# Reshaping a nanobody against a bacterial peroxiredoxin

The surface this nanobody covered was a run of short helices and connecting loops, where acidic side chains lay beside hydrophobic ones. It belonged to a peroxiredoxin from a Verrucomicrobiales bacterium, possibly just one domain of that protein. All structures and binding effects here were computed with a model, not measured.

Target sequence: METLADKLKVDLKPKRKVLIIIDADPRTNPRAAEAVRLAGGVCVWEQVEVNIVLHHAAAHALGEAAADLPEGKMYKQFLPMVREKGGRVYVMPDDQTMEALDTEVILKNHIKEPALAELAAEAAIVIRF

Starting nanobody: QVQLVESGGGLVQPGGSLRLSCAASGITSSIYITGWYRQAPGKQRELVARSKIRGRTDYADSVKGRFTISRDNDKSTVYLQMNSLKPEDTAVYYCNIVGDGPNPYEPDDSWGQGTQVTVSS

A model of the two together, with the target as the first chain:
């Protein structure tokens, strides 16, 4: 539920929402790194708010060993950049990937399917990798 | 709302054992994280044991080998088996469960009211 204050903040800083859903497993699929690099590049534009959903195995990009992933520097560079620019990086891990995540990541960023559906419905653009 | 009811605390002599229980209601599908924390008077609350749904169980160094976290087949009840109890284990013990509750968008992070464990000679 949005408050009047929340709506006023949106009106004062209007941004088009871009949702990037990443399915690619960063341990084996370079598309995951391409996705976060794209997110980093897009999120610097003033008129755009980028939000990322790391779906299932993609959540390893926020795992404790993310720096050791292939192209690991991409996740360490661009995921914080998205957050710094006002976007969110959500996780929807499967059971196996949940094990690799720090508890803080789960508590702060874990969303369920209805939340993903709402994000997608509100986005001007949805891109999947 | 997820509700937790703790039990099993009490007074025990050094070297004794206790089994704490934490019964959850309001879980709608899955539990992701279960944990036990404790707080002694004048101290900050500290992690005792924590278990992820498919994962690693973490124990505080001070309790490793003596305490075991576990849960029931129905996964609505969490246990802490405490063996070889020491006076230093005296504290209020809190159950924590992170799982699916009535909120359809994100997990619930729920805490019990605490149960006192006193270990004295």
């Amino acid at each position: 539920m949005e408050t009047l204050a929340d709506k006023l903040k949106v009106d004062l800083k209007p941004k088009r929402k871009v949702l990037i859903i990443i399915d690619a497993d960063p341990r084996t699929n370079p598309r995951a790194a391409e996705a976060v690099r794209l997110a980093g590049g897009v999120c610097v534009w003033e008129q755009v708010e980028v939000n990322i959903v790391l779906h299932h195995a993609a959540a390893h990009a926020l795992g404790e060993a993310a720096a050791d992933l292939p192209e690991g520097k991409m996740y360490k560079q661009f995921l914080p950049m998205v957050r710094e620019k006002g976007g969110r990086v959500y996780v929807m891990p499967d059971d196996q990937t949940m094990e690799a995540l720090d508890t803080e990541v789960i508590l702060k960023n874990h969303i369920k399917e209805p939340a993903l559906a709402e994000l997608a419905a509100e986005a001007a653009i949805v891109i999947r990798f | 709302q997820v509700q937790l009811v703790e039990s099993g605390g009490g007074l025990v002599q050094p070297g004794g054992s206790l089994r704490l229980s934490c019964a959850a209601s309001g879980i709608t599908s899955s539990i992701y994280i279960t944990g036990w924390y404790r707080q002694a008077p004048g101290k900050q609350r500290e992690l005792v044991a924590r278990s992820k749904i498919r994962g690693r169980t973490d124990y505080a160094d001070s309790v490793k080998g003596r305490f075991t976290i576990s849960r029931d087949n129905d996964k609505s009840t969490v246990y802490l088996q405490m063996n070889s109890l020491k006076p230093e284990d005296t504290a209020v013990y809190y159950c924590n469960i992170v799982g699916d509750g009535p909120n359809p968008y994100e997990p619930d992070d729920s805490w019990g009211q605490g149960t006192q464990v006193t270990v004295s000679s």

Numbering runs sequentially along each chain, not by an antibody scheme. Mutated residues always belong to the binder, and the residues they contact to the target.

At the outset, the binder's CDR1 lay against target Met98, Thr103, Ile106 and His110. CDR2 faced the acidic Glu64, Asp95 and Glu99, while CDR3 stretched from Leu107 past Lys112 to Glu118. Each mutant was built on the running best, initially the starting nanobody, and its mutations were kept only if it took over that role.

1. Asp100His and Asp109Gly removed two acids from CDR3, the first salt-bridged to target Lys112, the second resting on Leu107. With the starting design as the baseline, the pair lowered predicted affinity. No reliable pose emerged, leaving the cause unclear.

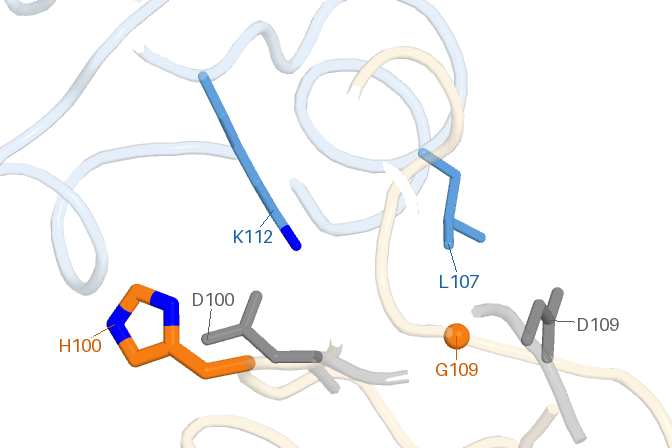
Asp100His and Asp109Gly near target Leu107 and Lys112, with old side chains gray, new ones orange and target residues blue, as in all the close-ups. Each close-up shows one of several predicted models, with close polar atoms joined by dashes; some don't hold up in repeat predictions, and the text doesn't count them.

2. Pro107Ala and Asp109Gln changed CDR3 residues that touched target His110 and Leu107, respectively. The computed binding verdict: improved, making this the running best. Ala107 packed on Ile106 and Leu107 and formed a backbone hydrogen bond with the latter, which proline, lacking an amide hydrogen, cannot donate. Neutral Gln109 may also have suited Leu107 better than an acid. The gain came despite binder Asp100 losing its salt bridge.

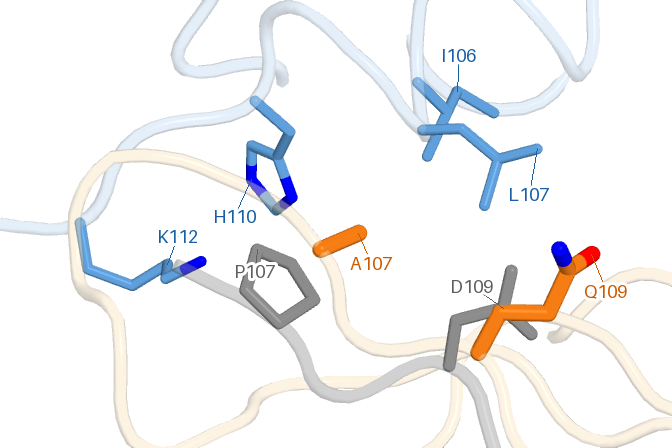
Pro107Ala and Asp109Gln with target Ile106, Leu107, His110 and Lys112.

3. Tyr32Ser, Asp100Tyr and Tyr105Met came together. Tyr32 had covered target Met98, Ile106 and His110, Asp100 had touched Lys112, and Tyr105 had lain among Tyr90, Ile111, Ala115, Glu118 and Leu119. Predicted recognition was far poorer than in the running best. The model found no convincing pose, perhaps because two well-packed rings were gone at once.

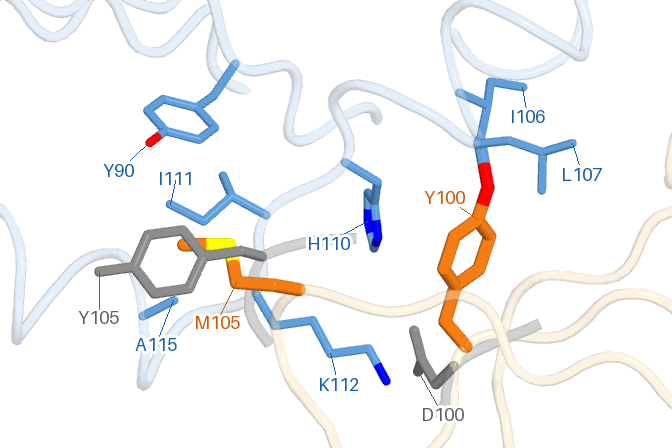
Tyr105Met and Asp100Tyr amid target residues including Tyr90, Ile111, Lys112 and Ala115.

4. Arg54Leu replaced a CDR2 salt bridge to target Asp95, and Pro104Ile altered a CDR3 residue that sat on Pro114 and Ala115 and bonded to the Lys112 backbone. The pair was expected to improve binding and was carried forward. Ile104 kept proline's contacts, while Leu54 spread across Asp95, Gln96 and Glu99, and binder Ile53 gained packing on Asp95 and Met98. A snugger CDR2 plausibly outweighed the lost charge pair.

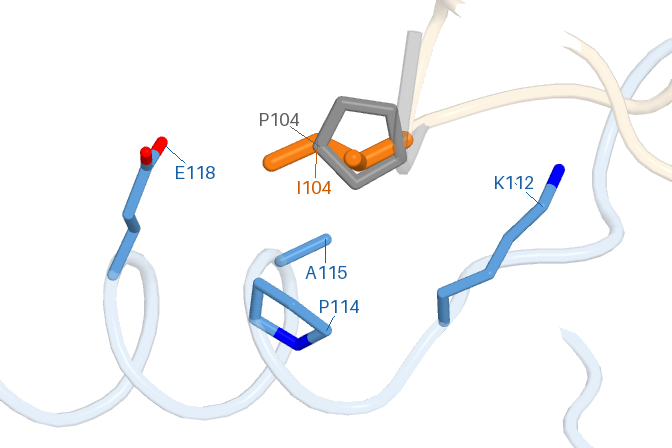
Pro104Ile beside target Lys112, Pro114, Ala115 and Glu118.

5. Arg50Gly removed a CDR2 hydrogen bond to target Thr103, and Ile104Pro restored proline over Pro114 and Ala115. The mutant was predicted to bind about as strongly as the running best, which stayed. Gly50 hardly reached Thr103, and Pro104 matched isoleucine's contacts. The hydrogen bond seemed dispensable here.

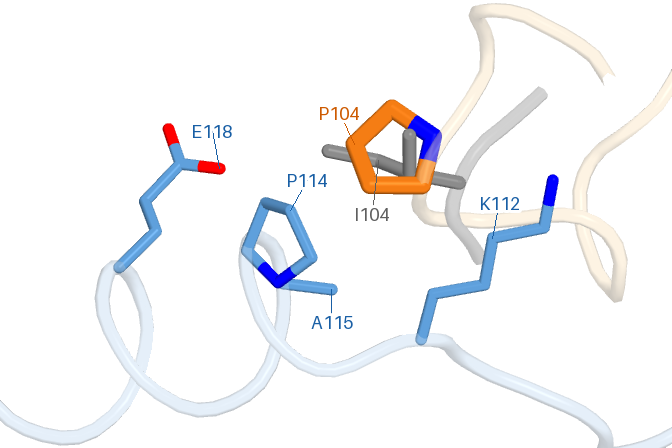
Ile104Pro beside target Lys112, Pro114, Ala115 and Glu118.

6. Arg50Gly again removed the Thr103 bond, now alongside Leu54Met, at the residue spanning target Asp95, Gln96 and Glu99. Against the running best, this lowered modelled affinity. The pose shifted, and Met54 held only Glu99. Since Gly50 had just been tolerated, methionine's narrower packing was the likelier cause.

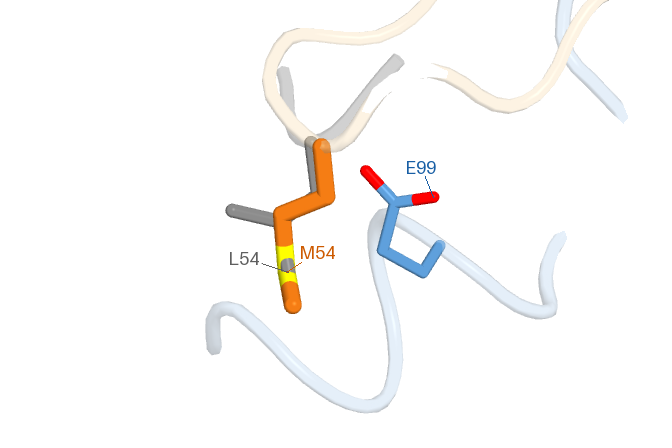
Leu54Met at target Glu99, with the old binder overlaid on the new pose.

7. Tyr32Phe removed a hydroxyl bonded to target His110, and Ile53Arg put a charge where isoleucine had touched Asp95 and Met98. The predicted verdict on binding: steady, so neither was kept. Phe32 still packed on Met98 and His110, suggesting the ring mattered more than the hydroxyl. Arg53 traded packing for a salt bridge to Asp95, apparently an even exchange.

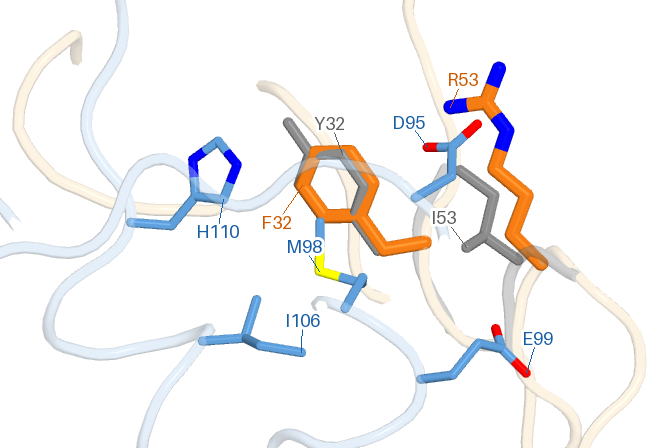
Tyr32Phe and Ile53Arg with target Asp95, Met98, Glu99, Ile106 and His110.

8. Ser29Gly and Ser30Arg changed CDR1 residues with no stable contacts, while Tyr105Arg replaced the ring that packed near target Leu119 and hydrogen-bonded to Glu118. Modelled recognition improved, and this became the running best. Arg30 reached Asp95, Arg105 paired with Glu118 and Glu122 while still touching Leu119, and Gly29 made no lasting contact. Matching acids at both ends of the site probably helped.

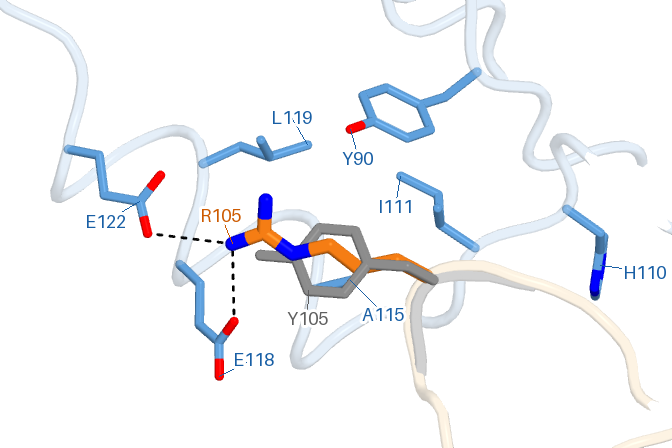
Tyr105Arg among target residues including Tyr90, Glu118, Leu119 and Glu122.

9. Arg30Asn and Arg105Lys replaced the arginines paired with target Asp95 and with Glu118 and Glu122. They were expected to weaken binding greatly. Asn30 lost Asp95. Lys105 kept Glu118 but left Glu122 and Leu119, taking over the contacts of binder Ile104. Positive charge alone seemed insufficient at 105, though the loss at 30 may have contributed.

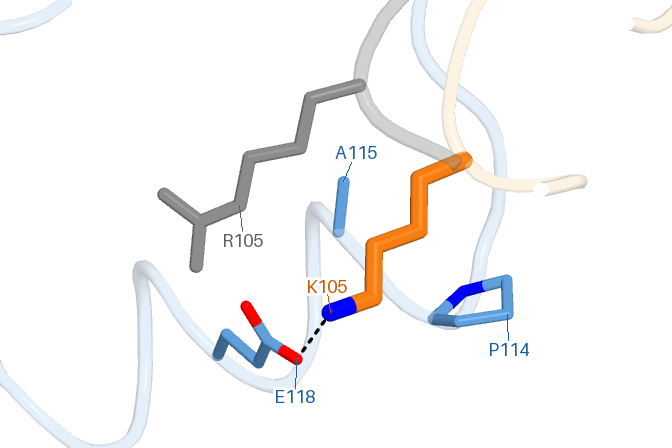
Arg105Lys near target Pro114, Ala115 and Glu118, with the old binder overlaid on the new pose.

10. Tyr32His changed the ring on target Met98 and His110, and Asn103Ala changed a CDR3 residue whose backbone bonded to Lys112. This mutant was predicted to bind far less strongly than the running best. No trustworthy pose was found. A smaller, more polar ring may have suited Met98 poorly, or alanine may have altered the loop's shape.

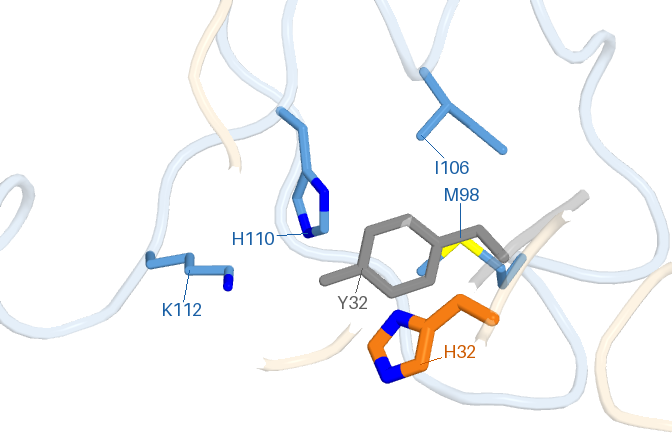
Tyr32His with target Met98, Ile106, His110 and Lys112.

11. Gly55Arg, Arg56Gln and Asp100Trp were combined. Gly55 had grazed target Glu99, Arg56 had bonded to Glu64 and Glu99, and Asp100 was again paired with Lys112. Predicted affinity fell far below the running best. Arg55 added little, Gln56 lost Glu64, and Trp100 lay on His110 and Lys112. Both salt bridges were gone and binder Ala107 lost its backbone bond, so no single cause stood out.

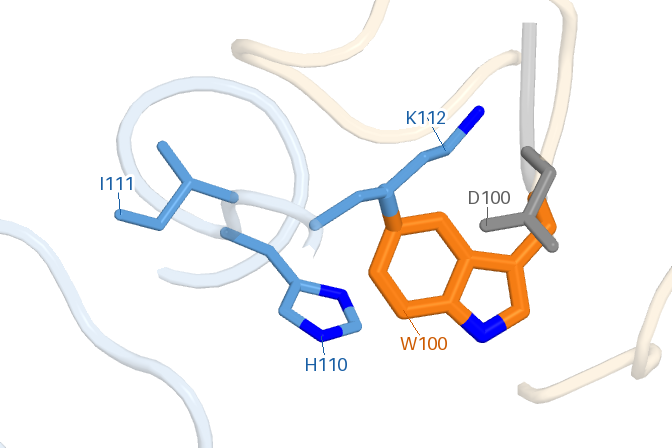
Asp100Trp beside target His110, Ile111 and Lys112.

12. Ile53Val and Leu54Phe resized the residues covering target Asp95 through Glu99, and Ile104Val trimmed the one at Lys112, Pro114 and Ala115. The computed verdict: binding much worsened. Val53 lost steady contact, Phe54 touched only Asp95, and Val104 only Pro114. Binder positions 53, 54 and 56 all lost their bonds to Glu99, suggesting that CDR2 no longer seated properly.

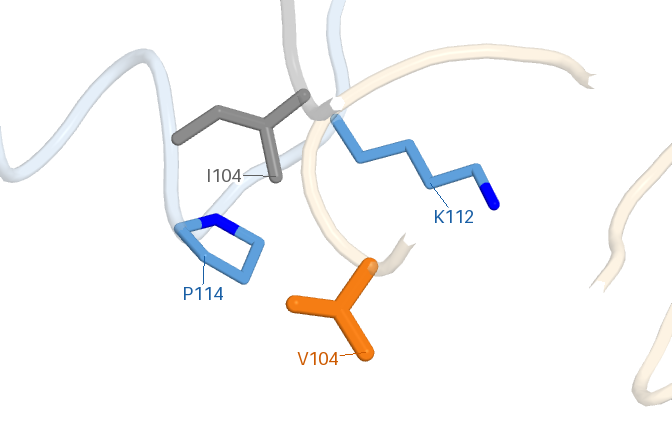
Ile104Val near target Lys112 and Pro114, with the old binder overlaid on the new pose.

13. Leu54Gln and Arg56Lys changed the leucine on target Asp95, Gln96 and Glu99 and the arginine bridging to Glu64. Predicted recognition roughly equalled that of the running best, which was retained. Gln54 still packed on Asp95 and Glu99, and both new residues kept backbone bonds to Glu99. Lys56 made no bridge to Glu64, so that pairing appeared optional.

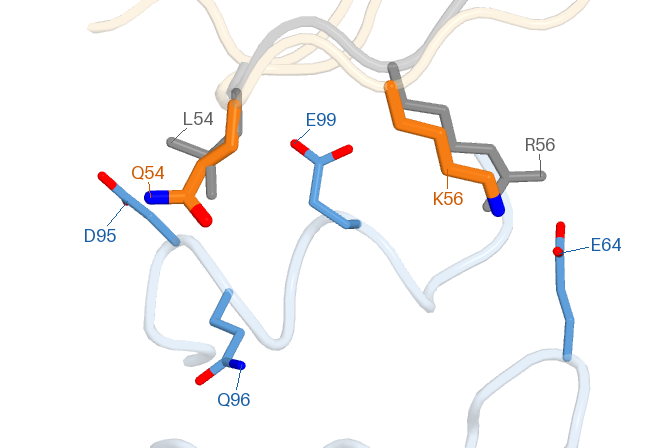
Leu54Gln and Arg56Lys with target Glu64, Asp95, Gln96 and Glu99.

14. Ile53Thr and Leu54Ile altered the neighbours that together covered target Asp95, Gln96, Met98 and Glu99. They were expected to weaken binding sharply. Ile54 reproduced leucine's contacts, whereas Thr53 kept only its backbone bond to Glu99. Losing packing at 53 with no salt bridge in return was the likelier explanation.

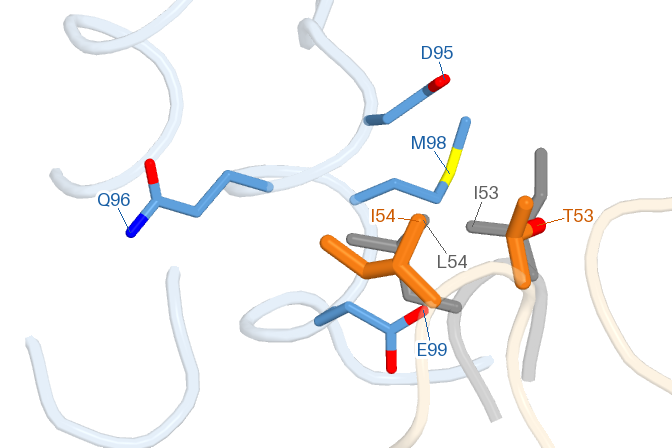
Leu54Ile and Ile53Thr with target Asp95, Gln96, Met98 and Glu99.

15. Arg30Pro and Arg56Phe removed the partners of target Asp95 and Glu64, and Gln109Ile changed a residue on Leu107. The mutant was modelled as binding far less strongly than the running best. It had no dependable pose, but stripping two positive charges from an acidic patch was a plausible cause.

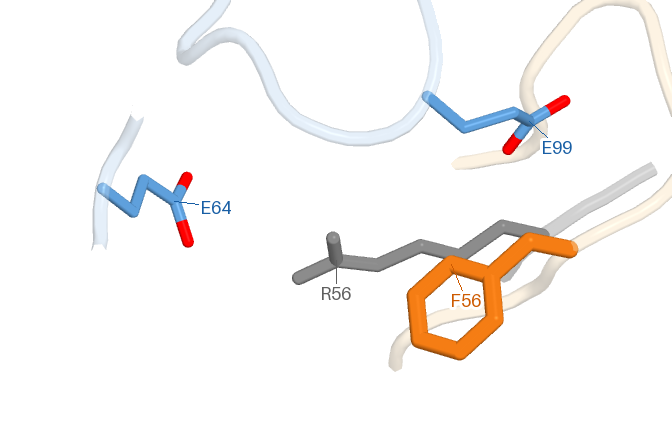
Arg56Phe near target Glu64 and Glu99.

16. Arg50Lys changed the partner of target Thr103, Ile104Pro the residue on Pro114 and Ala115, and Arg105Trp the one at Glu118, Leu119 and Glu122. Together they raised predicted affinity, giving a new running best. Lys50 and Pro104 kept the hydrogen bonds at their positions. Trp105 packed on Tyr90, Ala115, Glu118 and Leu119 and hydrogen-bonded to Glu118. Its broad ring, which carries a donor, probably suited this partly hydrophobic patch, although it was never tested alone.

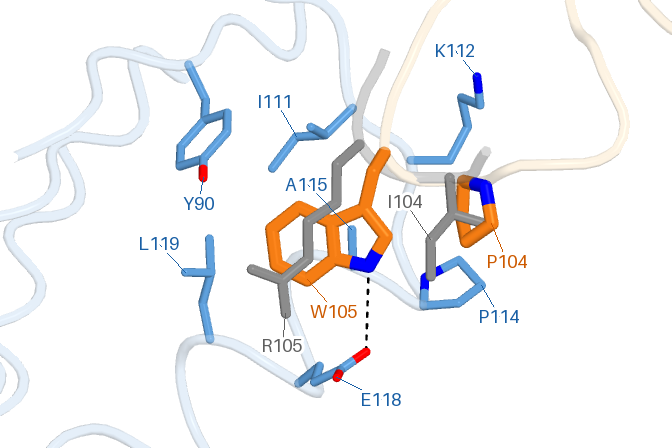
Arg105Trp and Ile104Pro amid target residues including Tyr90, Pro114, Ala115, Glu118 and Leu119.

17. Arg56Ile replaced the arginine bonded to target Glu64 and Glu99, and Glu106Thr changed a CDR3 residue that only brushed His110. The predicted binding verdict: much worsened. Thr106 touched Ile111, while Ile56 merely rested on Glu99, and binder Ile53 also lost its bond there. A branched, nonpolar residue may have disturbed CDR2's fit against the acids.

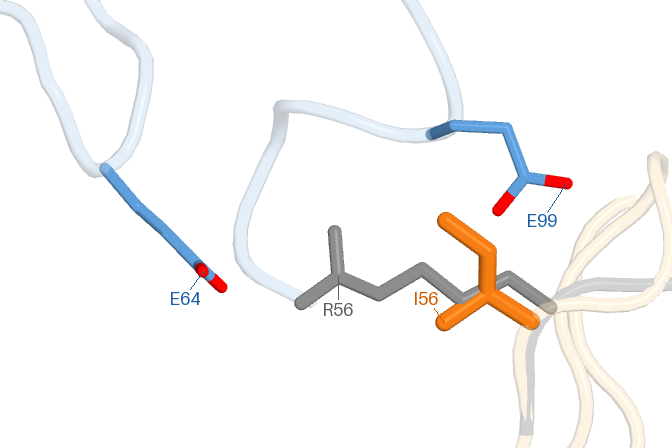
Arg56Ile near target Glu64 and Glu99.

18. Arg30His, Ile53Tyr and Asp100Trp put rings in place of the salt bridge to target Asp95, the packing on Asp95 and Met98, and a faint contact with His110 and Lys112. Modelled recognition was poorer than in the running best. His30 made no stable contact, Tyr53 lost Met98, and Trp100 lay on Lys112. A looser hold around Asp95 may have been responsible.

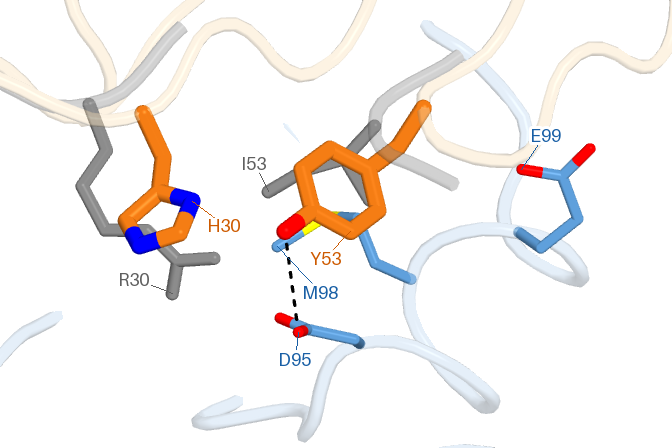
Ile53Tyr and Arg30His with target Asp95, Met98 and Glu99.

Mutant 16 was the best overall, with a confidently modelled interface and far better predicted binding than the start. It carried Ser29Gly, Ser30Arg, Arg50Lys, Arg54Leu, Tyr105Trp, Pro107Ala and Asp109Gln.

Final nanobody: QVQLVESGGGLVQPGGSLRLSCAASGITGRIYITGWYRQAPGKQRELVAKSKILGRTDYADSVKGRFTISRDNDKSTVYLQMNSLKPEDTAVYYCNIVGDGPNPWEADQSWGQGTQVTVSS

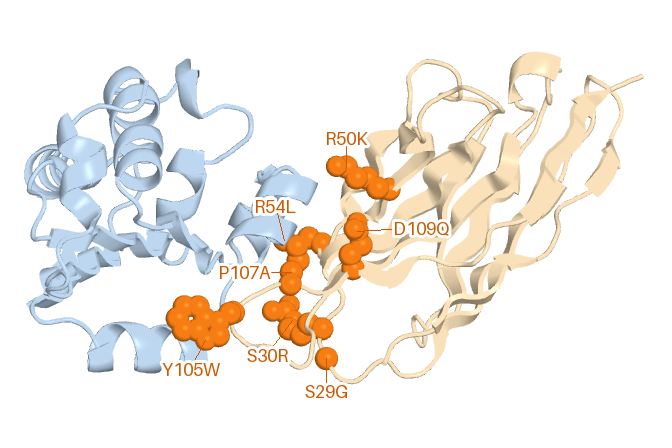
The final complex, with the target pale blue, the binder pale orange and side chains that differ from the start as orange spheres.

For this target, the predictions favored positive charge and close packing at the acidic patch. That meant binder Arg30 facing Asp95, Lys52 (never varied) and arginine or lysine at 56 near Glu64 and Glu99, isoleucine or arginine at 53, and leucine or glutamine at 54, with the CDR2 backbone bonded to Glu99. In the middle of the site, they favored tyrosine or phenylalanine at 32 against target Met98 and His110, and neutral Ala107 and Gln109 against Ile106 and Leu107. At the far end, they favored proline or isoleucine at 104, bonded to the target's Lys112 backbone, and a large hydrogen-bond donor at 105, especially tryptophan, reaching both Glu118 and Leu119.

The changes to avoid, judging from predictions that always involved several mutations at once, were shrinking binder residue 32 or 53, removing the positive charge at 30 or 56, placing methionine or phenylalanine at 54, putting a ring at 100, and using lysine or methionine at 105.